# Substitutions in a minibinder against a histidine N-acetyltransferase-like protein

Binding along an exposed β-strand poses two chemical problems: satisfying its backbone hydrogen bonds, and accommodating the mixture of nonpolar and charged side chains around it. Here the strand belonged to a histidine N-acetyltransferase-like protein from Ovalentaria, possibly represented by a single domain, and the binder had 93 residues. All structures and outcomes were computational predictions, untested by experiment.

Target sequence: MCAASEPCGVAFGLAGEGDFQQVLDICSGGRLRRLDYMGAVFHRWLQEPGRLVFIGRIQQRVVALESALLVDGGQTVVVQGLRVVPDLRGRGIAGALRKHVIAQVRQHYPEVCAIRLTRGQAPTPETLTKYRLIAKEAILSLCCEAAHLGPFIAELRSKLAR

Starting binder: MIITSRLREADGKMTSHLEIKDEETGEVWEVERPVELVDIDGLSKEELIQLNLDNINEQLKLLSDKGEEFFEKIKDNVEDFRLRYEIEPEKKQ

Predicted structure:
Amino acid sequence: MCAASEPCGVAFGLAGEGDFQQVLDICSGGRLRRLDYMGAVFHRWLQEPGRLVFIGRIQQRVVALESALLVDGGQTVVVQGLRVVPDLRGRGIAGALRKHVIAQVRQHYPEVCAIRLTRGQAPTPETLTKYRLIAKEAILSLCCEAAHLGPFIAELRSKLAR
Amino acid sequence: MIITSRLREADGKMTSHLEIKDEETGEVWEVERPVELVDIDGLSKEELIQLNLDNINEQLKLLSDKGEEFFEKIKDNVEDFRLRYEIEPEKKQ
Repeated sequence: MCAASEPCGVAFGLAGEGDFQQVLDICSGGRLRRLDYMGAVFHRWLQEPGRLVFIGRIQQRVVALESALLVDGGQTVVVQGLRVVPDLRGRGIAGALRKHVIAQVRQHYPEVCAIRLTRGQAPTPETLTKYRLIAKEAILSLCCEAAHLGPFIAELRSKLAR
Repeated sequence: MIITSRLREADGKMTSHLEIKDEETGEVWEVERPVELVDIDGLSKEELIQLNLDNINEQLKLLSDKGEEFFEKIKDNVEDFRLRYEIEPEKKQ
């Protein structure tokens, strides 16, 4: 039985461990796999209490993902991780998935009083007529080999354990 | 080893959050402090990267006498940079 169709022919549901490879493939076209954080977090996100991970599927193909995480002692949900395969962008899939996620959050967590959405680009003035900007973040990740950093890590363990 | 710096502007204040993760053990250290407010939208990508690097250096120096030496070893190892915005629907009731 087919799930109810969204305008783009996409069906939404919860992700499972078997979706891992296709989830990695959503953004693989122009980025090294090491740089895509989804590979490092997907399994943890599926097991994390208070997080629901949603995917969009067209036939058997996973084409979109977004998660919802309960925070602030259960009073707020942050919707994050949105991605849509590049060849299907601009077709309303992201908006439809986000709408589905919000509906599912309200159904699963009816006592939540705030739902925050995330995006990688500054909201337009038009968006700000309907939404309030809560936070802006700039996030930088560095990578280094641990072998030459052992003395520093040992010092951290010593100081923080006090 | 992955070092992640997050500069967060919210409610007219700015915080610097540093996460250091040992990929082999899964061990994580986190430190957060308030910092001088800067308009993230008013800076270029390159300026924001440098601001994050400066804050990483300051946080590492506060954590250890060896912090600046450690910073010098890692400062050129940028793995990823991204912006993130949190928005909430206006309540009209």

In the starting model, the binder's first and fourth strands flanked the target strand running through Lys136–Cys144, while its helices covered target Leu140, Leu142 and Phe152. Each round introduced binder substitutions into the reference, the best design up to that point.

## 1. p.Glu79Gln

With p.Glu79Gln, the prediction was essentially unchanged, and the reference stayed. On the binder's fourth strand, glutamine kept the backbone hydrogen bond to target Ser141 and the contact with Cys143, but no longer touched Arg34. The negative charge appeared dispensable.

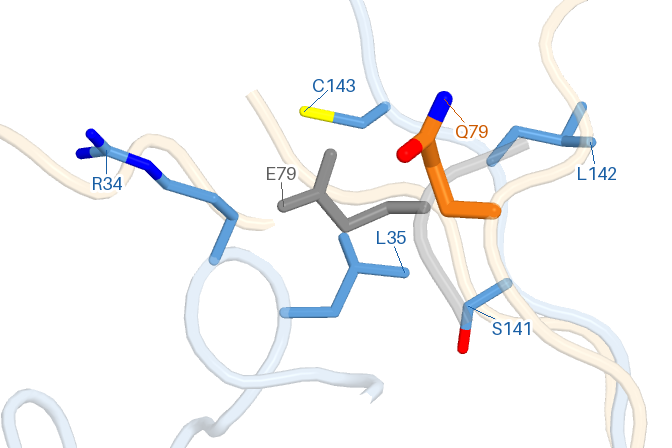
The p.Glu79Gln site near target Arg34, Ser141 and Cys143, with the old side chain gray, the new one orange and target residues blue. Dashes in these pictures mark polar contacts in a single prediction; the discussion ignores those that don't recur across predictions.

## 2. p.Lys21Phe

The p.Lys21Phe variant came out ahead in the prediction and became the reference. Lysine on the binder's second strand had placed a positive charge near target Arg44; phenylalanine instead rested against Ala40 in the same helix. Relief of repulsion and added nonpolar contact could both have contributed.

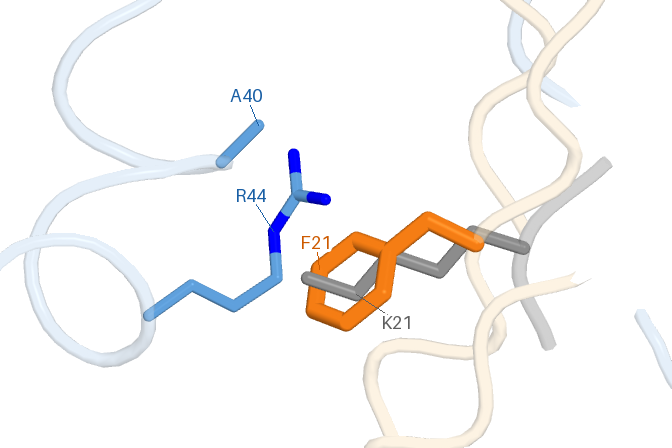
Position 21 with p.Lys21Phe, beside target Ala40 and Arg44.

## 3. p.Val31Phe/p.Asp80Gly/p.Arg84Met

The combination p.Val31Phe/p.Asp80Gly/p.Arg84Met was predicted to bind more tightly and was carried forward. On the binder's third strand, Phe31 met target Leu160, as valine had. On the fourth, Gly80 preserved backbone pairing with target Ser141, while Met84 gave up a salt bridge to Glu137 and lay against target Gln80, Thr118 and Glu137. Binder Phe21 now touched target His43, Arg44 and Gln47. The individual contributions could not be separated.

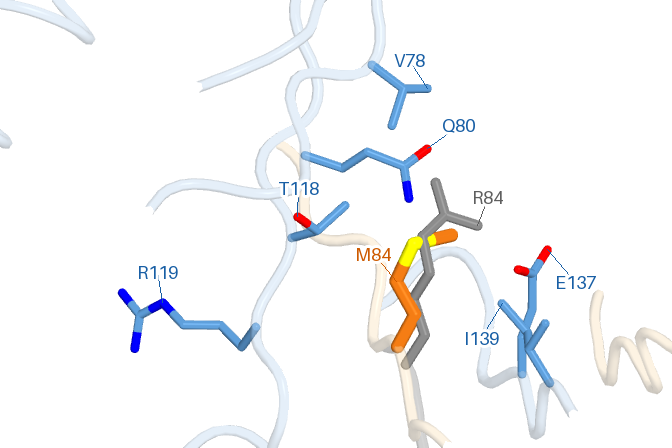
The p.Arg84Met substitution among target Gln80, Thr118, Glu137 and Ile139.

## 4. p.Ile56Leu/p.Met84Lys/p.Glu86Ser

Introducing p.Ile56Leu/p.Met84Lys/p.Glu86Ser put the design behind in the prediction, and it was dropped. Leu56, in the binder's first helix, still contacted target Leu142. Binder Lys84 lost contact with target Gln80 and formed no salt bridge to Glu137, and binder Ser86 could not maintain glutamate's salt bridge to target Arg116. Poorer charge pairing was a plausible cause, though no substitution was isolated.

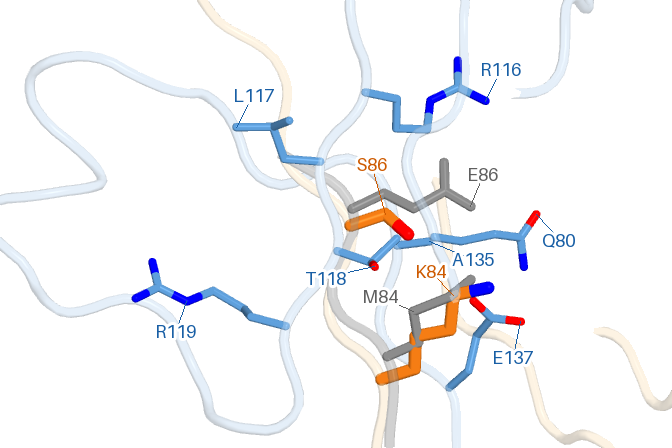
The p.Glu86Ser and p.Met84Lys sites with target Arg116, Thr118, Ala135 and Glu137.

## 5. p.Ile49Met

Predicted binding held steady with p.Ile49Met, which was not retained. Isoleucine in the binder's first helix had rested on target Leu140, whereas methionine only grazed it. Binder Leu53 and Phe81 also covered that leucine, perhaps explaining the tolerance.

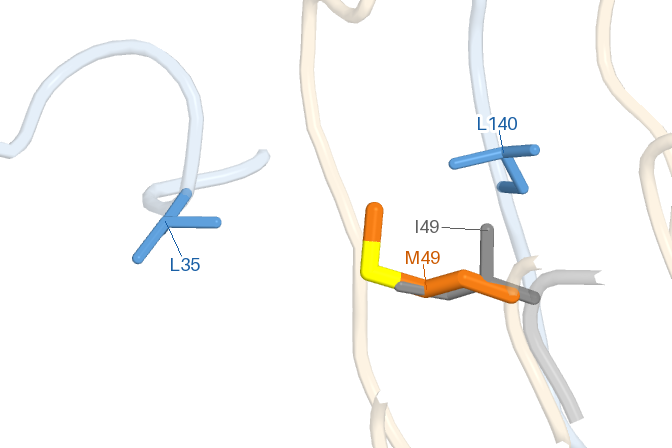
The p.Ile49Met substitution with target Leu35 and Leu140.

## 6. p.Phe21Leu

The p.Phe21Leu variant was predicted to bind far more weakly and was discarded. The binder's ring had spanned target His43, Arg44 and Gln47, but leucine reached only Ala40. Both side chains are uncharged and hydrophobic, so the loss suggested that this helix face preferred a broad aromatic surface, which can lie flat against histidine and arginine.

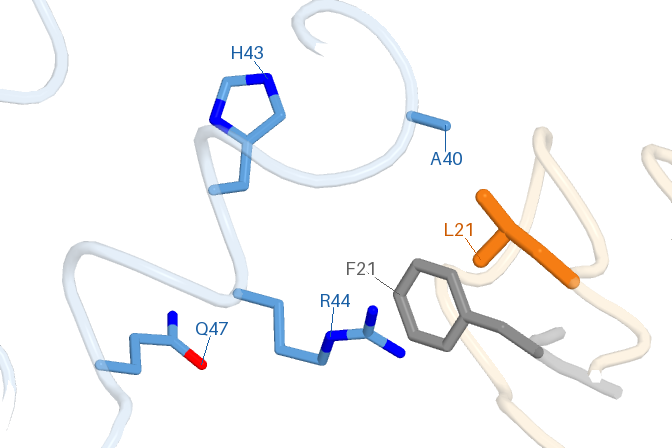
Target Ala40, His43, Arg44 and Gln47 around p.Phe21Leu.

## 7. p.Phe70Met/p.Tyr85Lys/p.Pro89Val

With p.Phe70Met/p.Tyr85Lys/p.Pro89Val, the design fell far behind in the prediction, leaving the reference in place. Met70, in the binder's second helix, kept target Leu149 and Phe152 but lost Cys144. On the fourth strand, Lys85 abandoned tyrosine's contacts with the target's Gly120–Pro123 loop, while Val89 added a backbone hydrogen bond to target Ile115. Removing the aromatic rings probably cost more than that bond supplied.

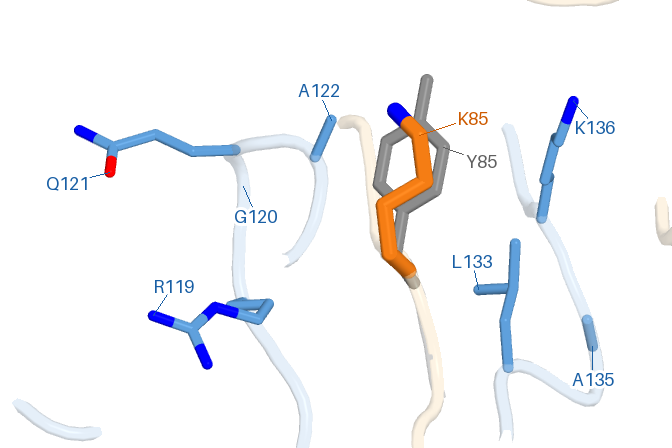
The p.Tyr85Lys site with target Gly120, Gln121, Ala122, Leu133 and Lys136.

## 8. p.Ile20Leu/p.Asn52His/p.Pro89Ala

Weaker binding was predicted for p.Ile20Leu/p.Asn52His/p.Pro89Ala, and the set was rejected. Binder position 20 remained peripheral to the target's Phe152 helix. His52, in the binder's first helix, kept the hydrogen bond to the target Ala138 backbone and added contact with Ile139. Binder Ala89 offered the backbone NH that proline lacks, bonding to target Ile115. These local gains did not explain the decline.

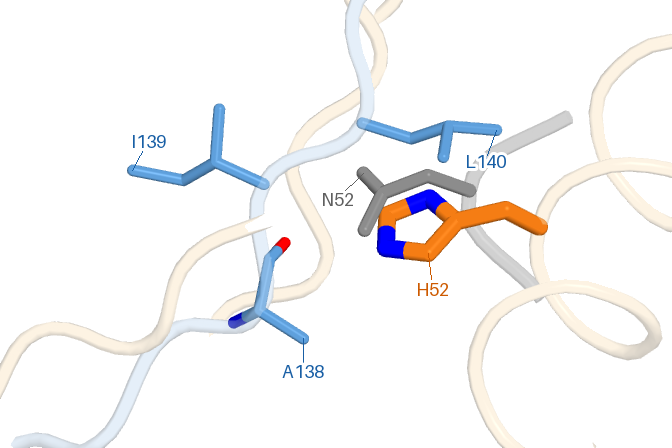
The p.Asn52His substitution beside target Ala138, Ile139 and Leu140.

## 9. p.Phe70Met/p.Gly80Asp/p.Tyr85Lys

The set p.Phe70Met/p.Gly80Asp/p.Tyr85Lys came out far behind in the prediction and was not kept. Binder Asp80 touched target Leu35, and Met70 again lost target Cys144. Binder Lys85 reached target Ala122 and Pro123 but missed Gly120 and Gln121, and its charge lay near target Lys136. The resemblance to round 7 implicated the shared aromatic replacements without distinguishing between them.

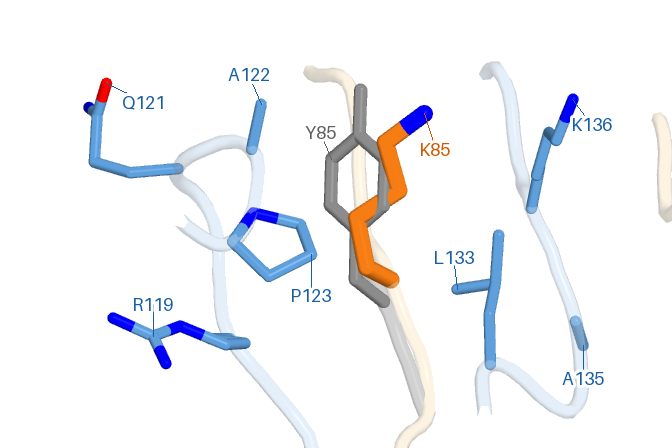
Target Gln121, Ala122, Pro123 and Lys136 around p.Tyr85Lys.

## 10. p.Asn52His/p.Gly80Asp/p.Met84Arg

For p.Asn52His/p.Gly80Asp/p.Met84Arg, the model predicted weaker binding, so the reference stood. Binder His52 again reached target Ile139, and binder Asp80 met target Leu35. Binder Arg84 recovered the salt bridge to target Glu137 but lost target Gln80. The result was consistent with Gly80 or Met84 having helped in round 3, although histidine confounded the comparison.

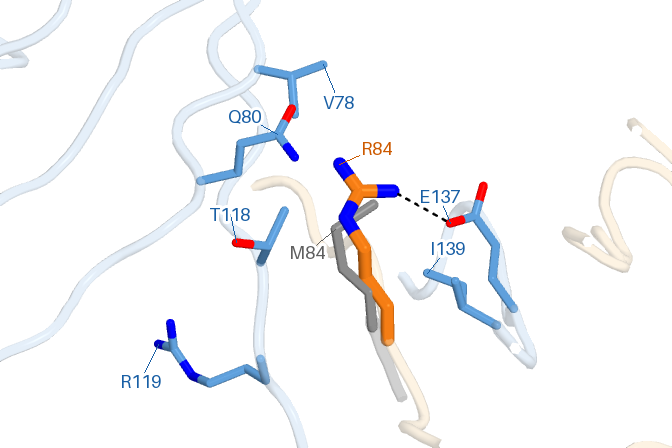
The p.Met84Arg site with target Gln80, Thr118, Glu137 and Ile139.

## 11. p.Gly80Leu

Alone, p.Gly80Leu came out behind in the prediction and was set aside. Leucine preserved the backbone bond to target Ser141 and gained contact with Tyr37, yet binder Ile2 lost target Cys143. Together with the aspartate variants, this suggested limited room for a side chain, or a backbone geometry suited to glycine.

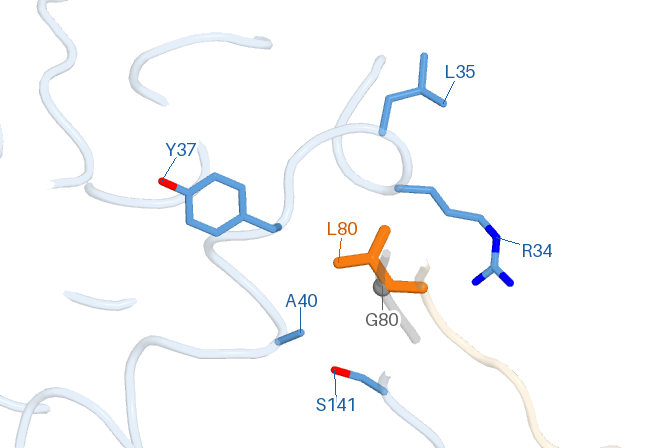
The p.Gly80Leu substitution near target Leu35, Tyr37 and Ser141.

## 12. p.Ala10Ile

The p.Ala10Ile variant drew level with the reference in the prediction and did not replace it. Both side chains, on the binder's first strand, touched only target Ala135. The extra bulk apparently found no further surface to bury.

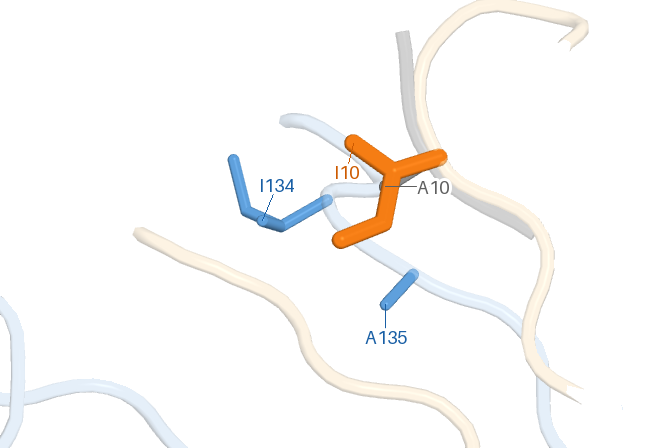
Target Ile134 and Ala135 beside p.Ala10Ile.

## 13. p.Leu7Val/p.Val78Thr/p.Pro89Gln

Combining p.Leu7Val/p.Val78Thr/p.Pro89Gln weakened predicted binding, and none was retained. Binder Val7 kept its backbone pairing with target Ala138, and binder Gln89 bonded to the target Ile115 backbone. In the loop before the binder's fourth strand, Thr78 kept target Leu140 but lost Leu142. A hydroxyl may have suited this nonpolar patch poorly, but its effect was not isolated.

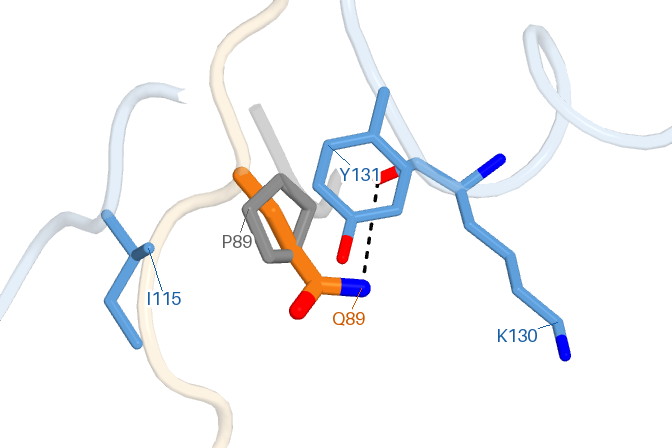
The p.Pro89Gln site with target Ile115, Lys130 and Tyr131.

## 14. p.Phe21Leu/p.Glu86Gln/p.Pro89Ser

The p.Phe21Leu/p.Glu86Gln/p.Pro89Ser design trailed in the prediction and was dropped. Binder Leu21 made no persistent target contact, Gln86 lost the salt bridge to target Arg116, and Ser89 gained the backbone bond to target Ile115. Given round 6, losing the ring could have accounted for the decline; why it was milder here remained unclear.

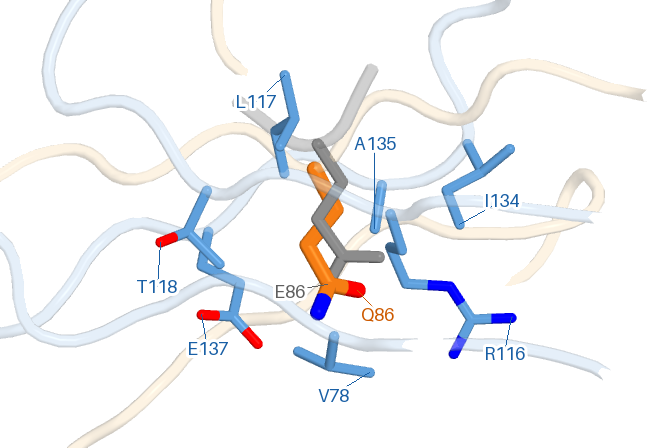
The p.Glu86Gln substitution near target Arg116, Ile134, Ala135 and Glu137.

## 15. p.Glu27Lys

Little changed in the prediction with p.Glu27Lys, and the reference was kept. Lysine on the binder's third strand lost the salt bridge to target Arg157 and made no lasting contact. Binder Glu24 paired with that arginine instead, possibly compensating.

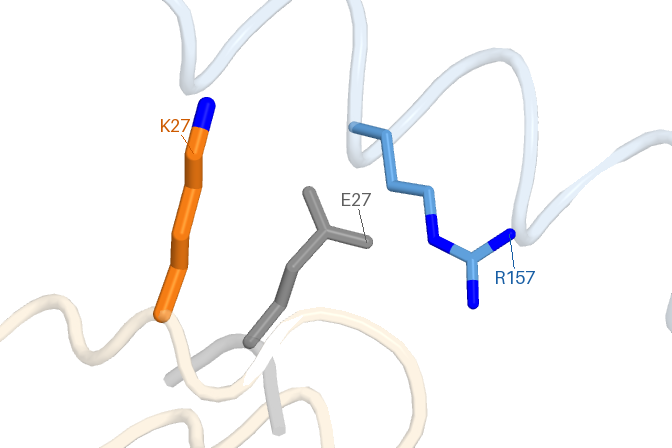
Position 27 with p.Glu27Lys, alongside target Arg157.

## What the predictions favored

The best design came from round 3 and carried p.Lys21Phe/p.Val31Phe/p.Asp80Gly/p.Arg84Met. It was predicted to bind far more tightly than the starting binder, with a confidently modelled interface.

Final binder: MIITSRLREADGKMTSHLEIFDEETGEVWEFERPVELVDIDGLSKEELIQLNLDNINEQLKLLSDKGEEFFEKIKDNVEGFRLMYEIEPEKKQ

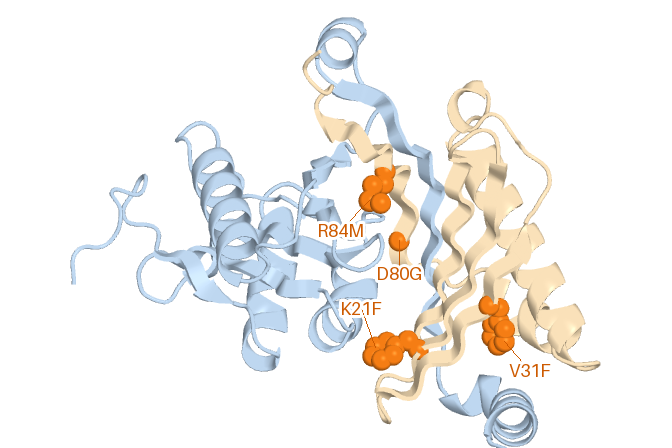
The final complex, with the target pale blue, the binder pale orange and side chains differing from the start as orange spheres.

The modelled interface rested on backbone pairing along both edges of the target's Lys136–Cys144 strand, with nonpolar binder residues, including Leu53, Ile56, Val78 and Phe81, covering target Leu140 and Leu142. Among side chains, the predictions most clearly favored an aromatic ring at binder position 21, against target His43, Arg44 and Gln47, and glycine at binder position 80.

Grouped substitutions gave less direct support to binder Phe70 against target Cys144, Leu149 and Phe152, Tyr85 against the Gly120–Pro123 loop, Met84 near target Thr118, and Glu86 opposite target Arg116. Binder positions 10, 27, 49 and 79 tolerated the replacements tried.

The predictions disfavored lysine or leucine at binder position 21, bulk at position 80, and removing the rings at 70 and 85 together. Every design replacing binder Pro89 also fell behind despite its new hydrogen bond, though always with other substitutions present, so added contacts alone were a poor guide to predicted binding.